Substitutions in an antibody Fv directed at the SEA domain of transmembrane protease serine 11A

The target was the SEA domain of human transmembrane protease serine 11A.

Target sequence: KKEYYHGSFKILDPQINNNFGQSNTYQLKDLRETTENLVDEIFIDSAWKKNYIKNQVVRLTPEEDGVKVDVIMVFQFPSTEQRAVREKKIQSILNQKIRNLRALPINASSVQVNAMSS

Starting Fv, numbered sequentially along each chain (H: heavy, L: light, target residues unprefixed): VH: QVQLVQSGAEVKKPGASVKVSCKASGYTSSVLIIHWVRQAPGQGLEWVGWIDMDLDVTFYAQKFRGRVTMTRDTSISTAYMELSRLRSDDTAVYYCARENYDLFTGELAYWGRGTLVTVSS VL: QAVLTQPPSVSGAPGQRVTISCTGSSSNIGSGLLVHWYQQLPGTAPKLLIYGRGYRASGVPDRFSGSKSGTSASLAITGLQAEDEADYYCQSLDSTSSVFVFGGGTQLTVL

Predicted starting complex, target first:
């Protein structure tokens, strides 16, 4: 059964804010794709590899010291039992992997994950 | 060129449900998010929620949770908003709107013409 | 009640400059989030006017401009013309909930 999780986190980089605006469409698209690829790698290189399907960045929000990302992560599990436990585990995997991520400087304390209700 | 074509006006009684459609046409990216925004007569704009057409995932304003359901049929590029347990203060024009795909920064660049829903006894 | 506060109405004579304020809070505009502006002519759907850090949507004259400071944003219209008579809405996100919030709207009258 497919389960959907909303994740958010902050990318710290003053240069990322130069990507907002119509004139910087390439840079904004590149950030979205880079972020999606990194989130893919996080879960493909985790205990949840077999359960992970994909993610999609759905929002990039500029803030003073970076960009807040909102992402929807899609997993498949035998049942919807224990969604609260899975939510915590997904949060833990993100927190763990993000600390060692060099491609994007993500504030690990900004990571939030919530299971989505339909 | 992007167009959002909405279904026609509806008249409903209190307690009923209404389902409004929004057909998207034109070139689209792989990501299509449709927002619903309503406007009661003489009042301002009120965000109802959005649906991600690819993922079939929804976000609703807290005020509408429990009464609104957003769905889609990707084969005809159409989003739907259903509002249940209607009351007279749900009388409004219901707009669908779309963000600019390449920015994802929250501006509603394209709007449908609106669907008037009237709730009266 | 709108989350973002706008004056209910403003007026100006042709050729004058008017401003429309949009006051939010630390959880939206004050967090550095973007403010977008919409024009709604009588009997029509809203139209995107100003977005992002003050960029004009396609076809919008350069006499329209947007700015933001602290917890407030402002739409300025110079060289006011009769066709500018419309309702104007600001919009932002709420950083704590990732939902959309609108201002209550401002009716602009051109005298």

Binding was never measured; all structures and outcomes described here were computed predictions.

The H:D52N, H:D102S, H:F104Y variant brought neither gain nor loss in predicted binding. H:Asn52 hydrogen-bonded to Gln56, and H:Ser102 rested against Thr25. H:Tyr104 kept the phenylalanine's backbone bond with Leu60 and added a hydrogen bond to target Arg32. Meanwhile H:Asp54 traded its salt bridge with Lys54 for a bond to Gln56. The starting design remained the running best.

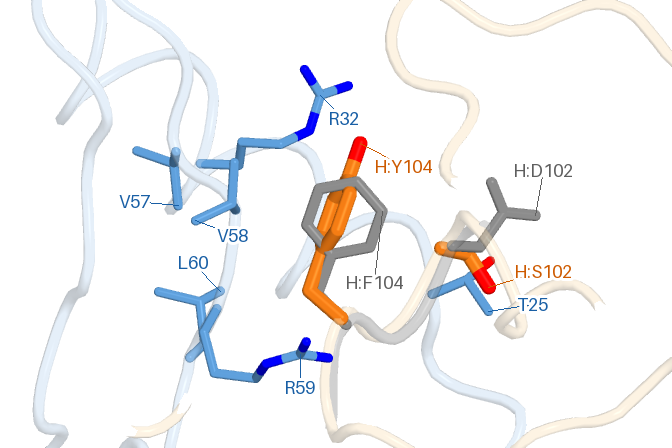
H:F104Y and H:D102S near target Thr25, Arg32 and Leu60, with old side chains gray, new ones orange and target residues blue. Throughout, dashed lines are the polar contacts of just the one model drawn; some don't hold up in repeat predictions, and the text doesn't count them.

Variant L:L33E, L:Y55F, L:F100Y was predicted to be affinity-lowering. The original side chains had lain against Thr61, Gly21 and Arg59, respectively. Their replacements could not be placed reliably, leaving the cause open.

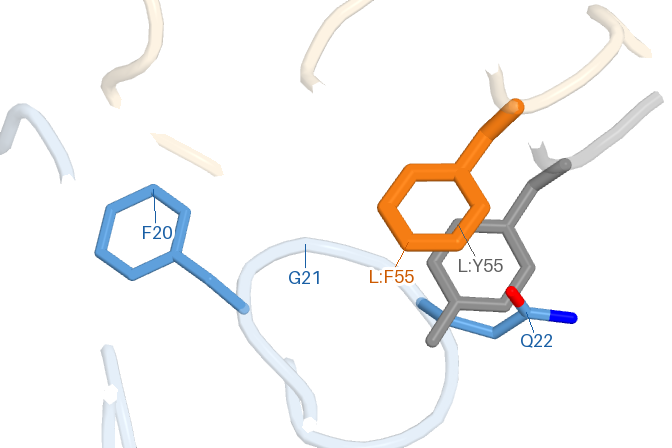
L:Y55F with target Phe20, Gly21 and Gln22.

With H:H35Y, H:L55T, H:T105Y and L:Y51T, affinity was expected to decrease. H:Leu55 had covered Gln56 and Ile72, and H:Thr105 had met Phe20, while the other two made little or no contact. Disturbing that packing may have been costly, but no dependable structure emerged.

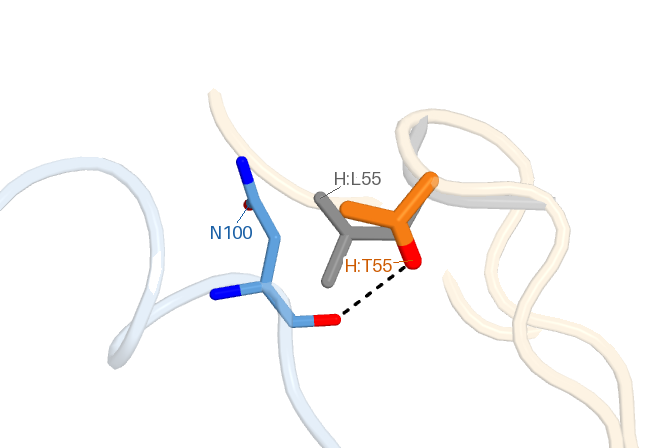
H:L55T with target Asn100, the old binder superimposed on the new pose.

Bearing L:L33T, L:Y55N and L:L93Y, the Fv was predicted to bind more strongly and became the running best. L:Thr33 preserved the contact with Thr61, whereas L:Asn55 only grazed Gly21. L:Tyr93 spanned both Arg59 and Thr61, where leucine had reached only Arg59. A broad ring plausibly suited these neighboring strand side chains, though its effect was not isolated.

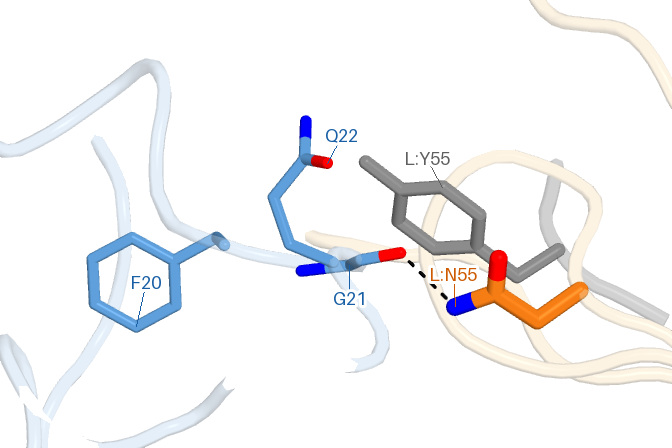
L:Y55N with target Phe20, Gly21 and Gln22.

The H:I33F, L:R53L, L:N55L variant was also kept, with better predicted binding. H:Phe33 packed against Val58, which isoleucine had scarcely reached. L:Leu53 exchanged the arginine's hydrogen bonds to Asn17 for contact with Phe20 and Gly21, and L:Leu55 settled against Gly21 and Ser23. Together they may have buried more nonpolar surface.

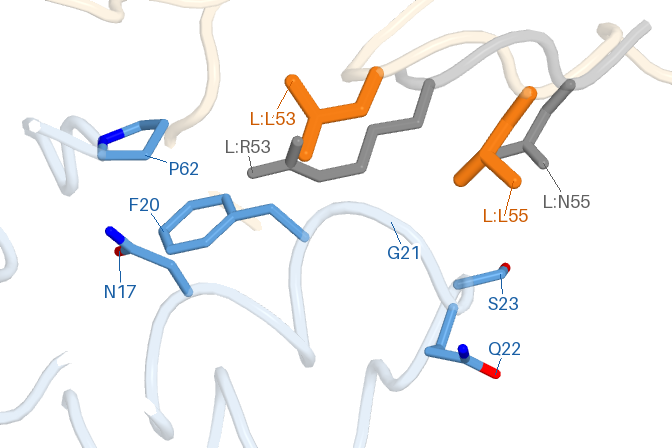
L:R53L and L:N55L with target Asn17, Phe20, Gly21 and Ser23.

Variant H:T58A, H:T105S, L:S31A, L:L34F was modelled as affinity-preserving and was not retained. L:Ala31 formed a backbone bond with Glu64, and L:Phe34 touched Leu28 instead of Phe20 while keeping Pro62. H:Ser105 also left Phe20, and H:Ala58 lost a marginal contact with Met116, so gains and losses perhaps cancelled.

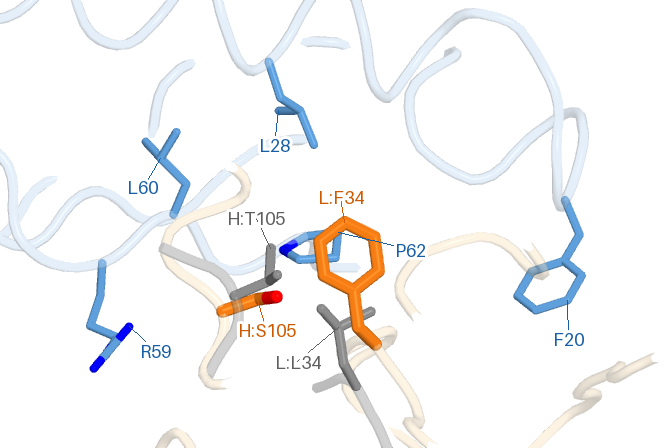
L:L34F and H:T105S with target Phe20, Leu28, Arg59 and Pro62.

With H:V31I, H:F33I, H:D102G and H:F104G, affinity was expected to fall sharply. The new pose was uncertain, but the replaced residues had engaged Gln56, Val58, Arg59, Leu60 and target Arg32. Removing two rings probably sacrificed packing, and two glycines may have loosened CDR-H3.

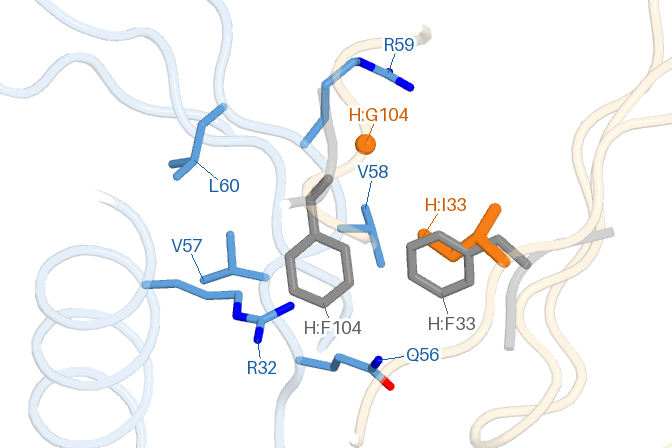
H:F104G and H:F33I with target Arg32 and the Gln56 to Leu60 strand.

Bearing H:L103P, H:F104Y and L:L53N, the Fv had about the same predicted strength, and the running best stood. H:Pro103 added Leu28 to the existing Thr25 contact, H:Tyr104 kept the backbone bonds to Arg59 and Leu60, and H:Asp102 gained a salt bridge with target Arg32. Against this, L:Asn53 largely withdrew from Phe20 and Gly21.

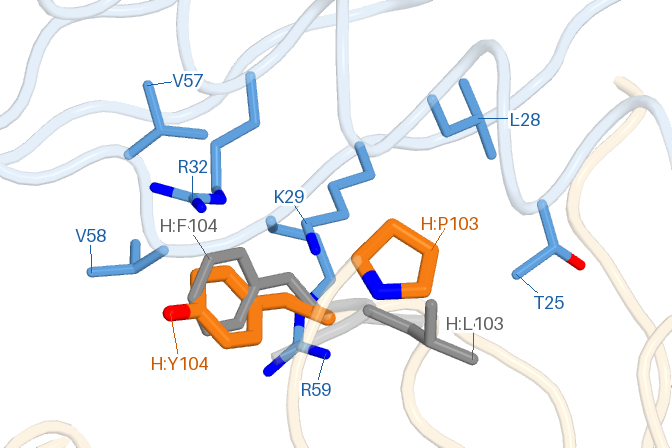
H:F104Y and H:L103P with target Thr25, Leu28, Arg32 and Val58.

The H:D102G, H:F104Y, L:G32D, L:L55N variant was dropped, with far worse predicted binding and no trustworthy pose. H:Asp102 had bonded to target Arg32, L:Leu55 had covered Gly21 and Ser23, and L:Gly32 had lain near Glu63. As H:F104Y had been tolerated elsewhere, likelier causes were a looser CDR-H3, lost leucine packing or repulsion between L:Asp32 and Glu63.

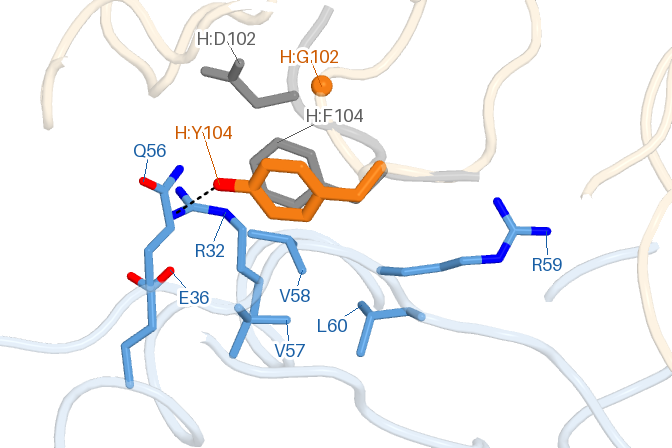
H:F104Y and H:D102G with target Arg32, Glu36, Val58 and Arg59.

Variant H:E99V, H:D102Y, L:S31H was predicted to be strongly affinity-lowering. Valine could not replace the salt bridge from H:Glu99 to Arg59, and the other substitutions put rings where smaller residues had adjoined target Arg32 and Pro62 to Glu64. Lost charge pairing and crowding were both plausible, but the complex was too uncertain to tell.

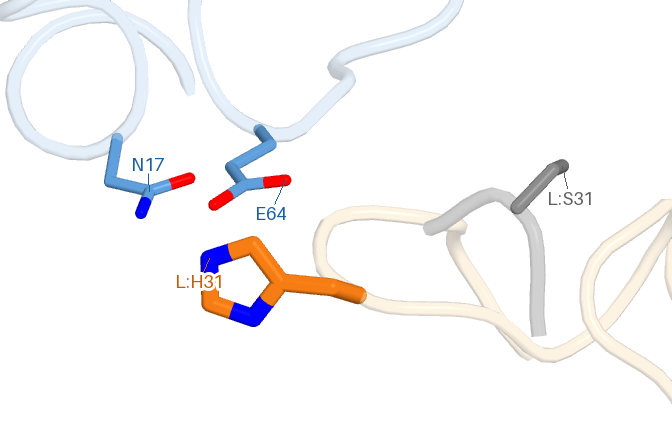
L:S31H with target Asn17 and Glu64, the old binder superimposed on the new pose.

With H:D52H, H:F104Y and L:L53N, affinity was expected to stay put, leaving the running best unchanged. H:His52 turned a faint contact with Gln56 into a hydrogen bond. H:Tyr104 gave up its backbone bonds to the strand and lay against the helix at Leu28, Lys29 and target Arg32, while L:Asn53 made no steady contact. The interface apparently rearranged without net benefit.

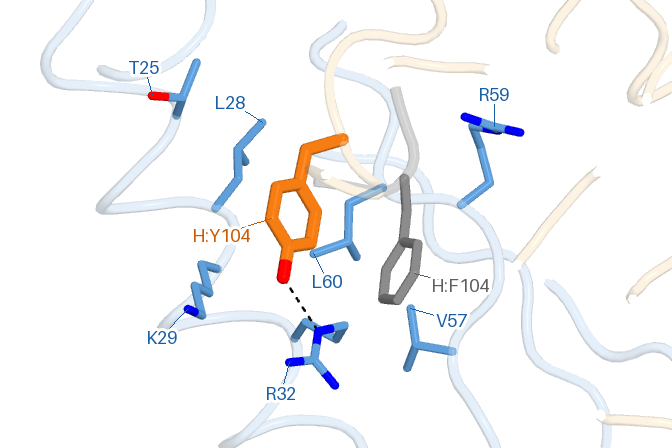
H:F104Y with target Leu28, Lys29, Arg32 and Leu60.

Bearing H:F33Q, H:D54V, L:L34I and L:S98Y, the Fv was predicted to bind less strongly. H:Gln33 replaced ring packing with hydrogen bonds to Arg59 and the Val58 backbone, and H:Val54 lost the Lys54 salt bridge. L:Ile34 moved from Phe20 to Thr61, and L:Tyr98 leaned on His6 and Asp70. The new contacts seemingly did not repay the losses, which included further packing around Phe20.

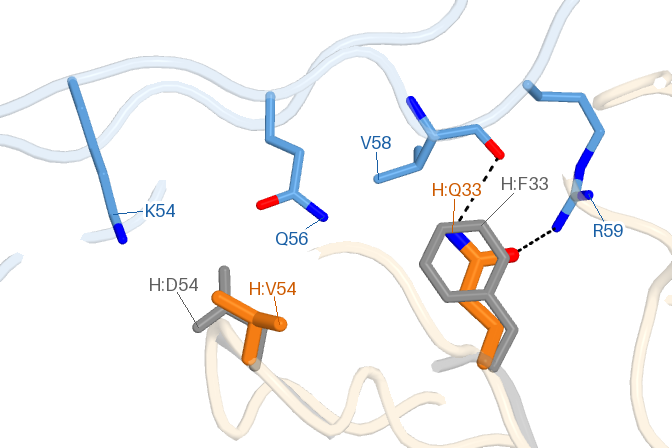
H:F33Q and H:D54V with target Lys54, Gln56, Val58 and Arg59.

The H:D52A, L:S31A, L:L53N, L:L55N variant was dropped for worse predicted binding. L:Ala31 again bonded to Glu64, but H:Ala52 lost touch with the target, and both asparagines merely brushed the Phe20 loop that the leucines had covered. H:Phe104 also lost its backbone bonds to Arg59 and Leu60, suggesting a looser hold on both loop and strand.

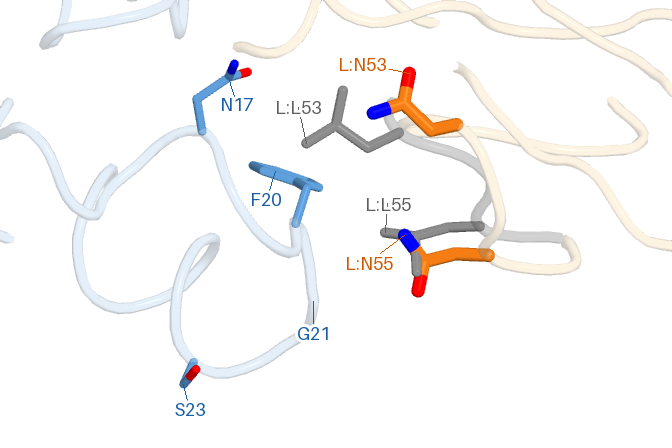
L:L55N and L:L53N with target Asn17, Phe20, Gly21 and Ser23.

Variant H:L32R, H:V57A, H:G106S, L:L53R was predicted to be strongly affinity-enhancing and became the running best. H:Arg32 and H:Ser106 hydrogen-bonded to Gln56 and Arg59, respectively, from positions that had made little or no contact. H:Ala57 kept Tyr4 and met Ile72 instead of Met116. The restored L:Arg53 traded packing for bonds to Asn17 and the backbones of Asn17 and Phe20. These scattered polar contacts probably contributed, although no substitution could be credited alone.

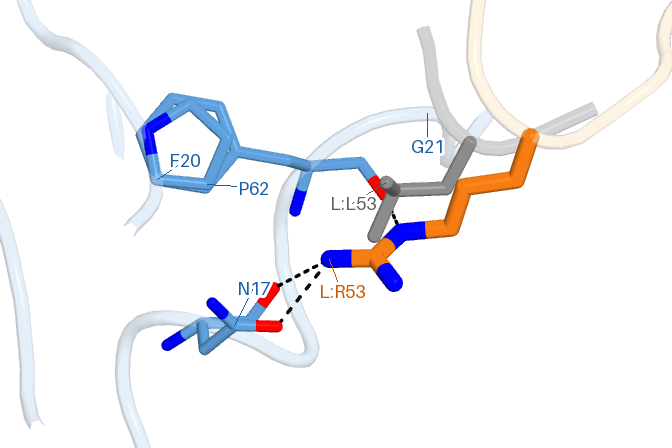
L:L53R with target Asn17, Phe20, Gly21 and Pro62.

With H:R32L, H:F33I, H:S106G and L:S98D, affinity was expected to decrease steeply, and no reliable pose was found. The three reversions removed side chains that had engaged Gln56, Val58 and Arg59. L:Ser98 had bonded to both Lys68 and Asp70, and an aspartate there may have been repelled by the latter.

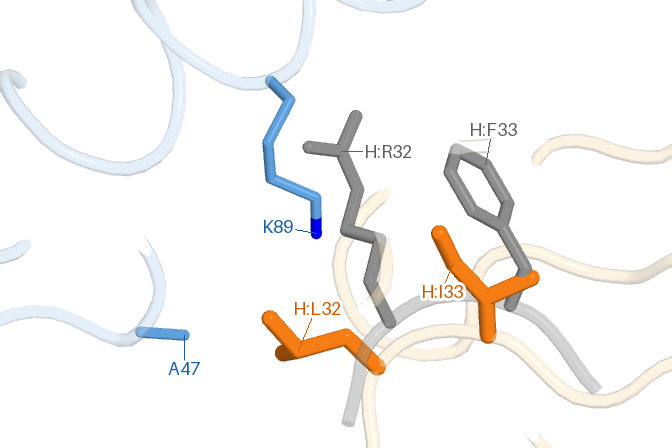
H:R32L and H:F33I with target Ala47 and Lys89, the old binder superimposed on the new pose.

Bearing H:W50V, H:D52L and H:D102F, the Fv was predicted to bind far less strongly. H:Leu52 gained packing against Val58, but H:Val50 lost the tryptophan's contact with Ile72, and H:Phe102 lay against Thr25 and Lys29 in place of the salt bridge to target Arg32. The pose shifted, and H:Arg32 left Gln56 to pair with Glu36, coming close to target Arg32 in a probably repulsive arrangement.

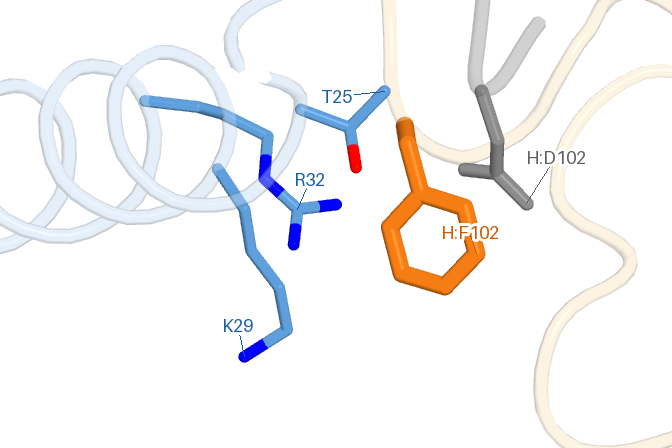
H:D102F with target Thr25, Lys29 and Arg32.

The H:L55F, L:R53S, L:Y93N variant was dropped, its predicted binding far worse. H:Leu55 had fitted against Gln56 and Ile72, L:Arg53 had bonded to Asn17 and Phe20, and L:Tyr93 had covered Arg59 and Thr61 while bonding to Asp70. Excess bulk at the first site or insufficient reach at the others might have been responsible, but the new contacts could not be established.

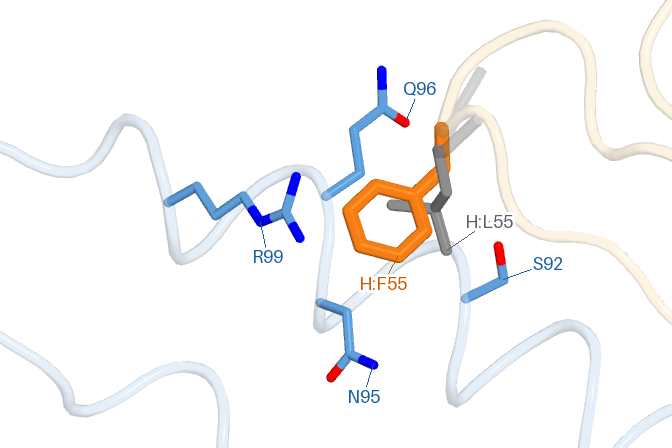
H:L55F with target Ser92, Asn95, Gln96 and Arg99, the old binder superimposed on the new pose.

The best design overall carried H:L32R, H:I33F, H:V57A, H:G106S, L:L33T, L:Y55L and L:L93Y. It was predicted to bind far better than the starting Fv, through a confidently modelled interface.

Final sequence: VH: QVQLVQSGAEVKKPGASVKVSCKASGYTSSVRFIHWVRQAPGQGLEWVGWIDMDLDATFYAQKFRGRVTMTRDTSISTAYMELSRLRSDDTAVYYCARENYDLFTSELAYWGRGTLVTVSS VL: QAVLTQPPSVSGAPGQRVTISCTGSSSNIGSGTLVHWYQQLPGTAPKLLIYGRGLRASGVPDRFSGSKSGTSASLAITGLQAEDEADYYCQSYDSTSSVFVFGGGTQLTVL

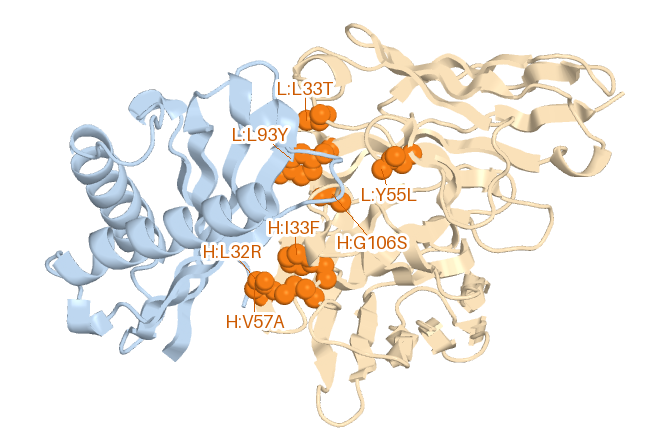
The final complex, with the target pale blue, the binder pale orange and side chains that differ from the start as orange spheres.

The predictions favored a binder that covered the Gln56 to Thr61 strand with rings and polar partners. Aromatic H:Phe33 lay on Val58, L:Tyr93 and L:Phe100 lay on Arg59, and acidic H:Glu99 and small, polar H:Ser106 bonded to that same arginine. H:Arg32 and H:Asp54 hydrogen-bonded to Gln56. Nearby, Ile72 suited the nonpolar H:Trp50, H:Leu55 and H:Ala57. The helix bearing target Arg32 suited H:Tyr101, acidic H:Asp102 and a ring at H:104, where tyrosine showed no advantage over phenylalanine. At the edges, the best design offered a long hydrogen-bond donor, L:Arg53, to Asn17 and Phe20, and a neutral hydroxyl, L:Ser98, to Lys68 and Asp70. The Lys54 salt bridge appeared dispensable.

The predictions disfavored variants that removed the rings at H:33, H:50, H:104 or L:93, replaced H:Glu99 or H:Leu55, put glycine or an aromatic residue at H:102, or added acids at L:32, L:33 or L:98. Because substitutions always came in groups, each of these preferences remained an inference.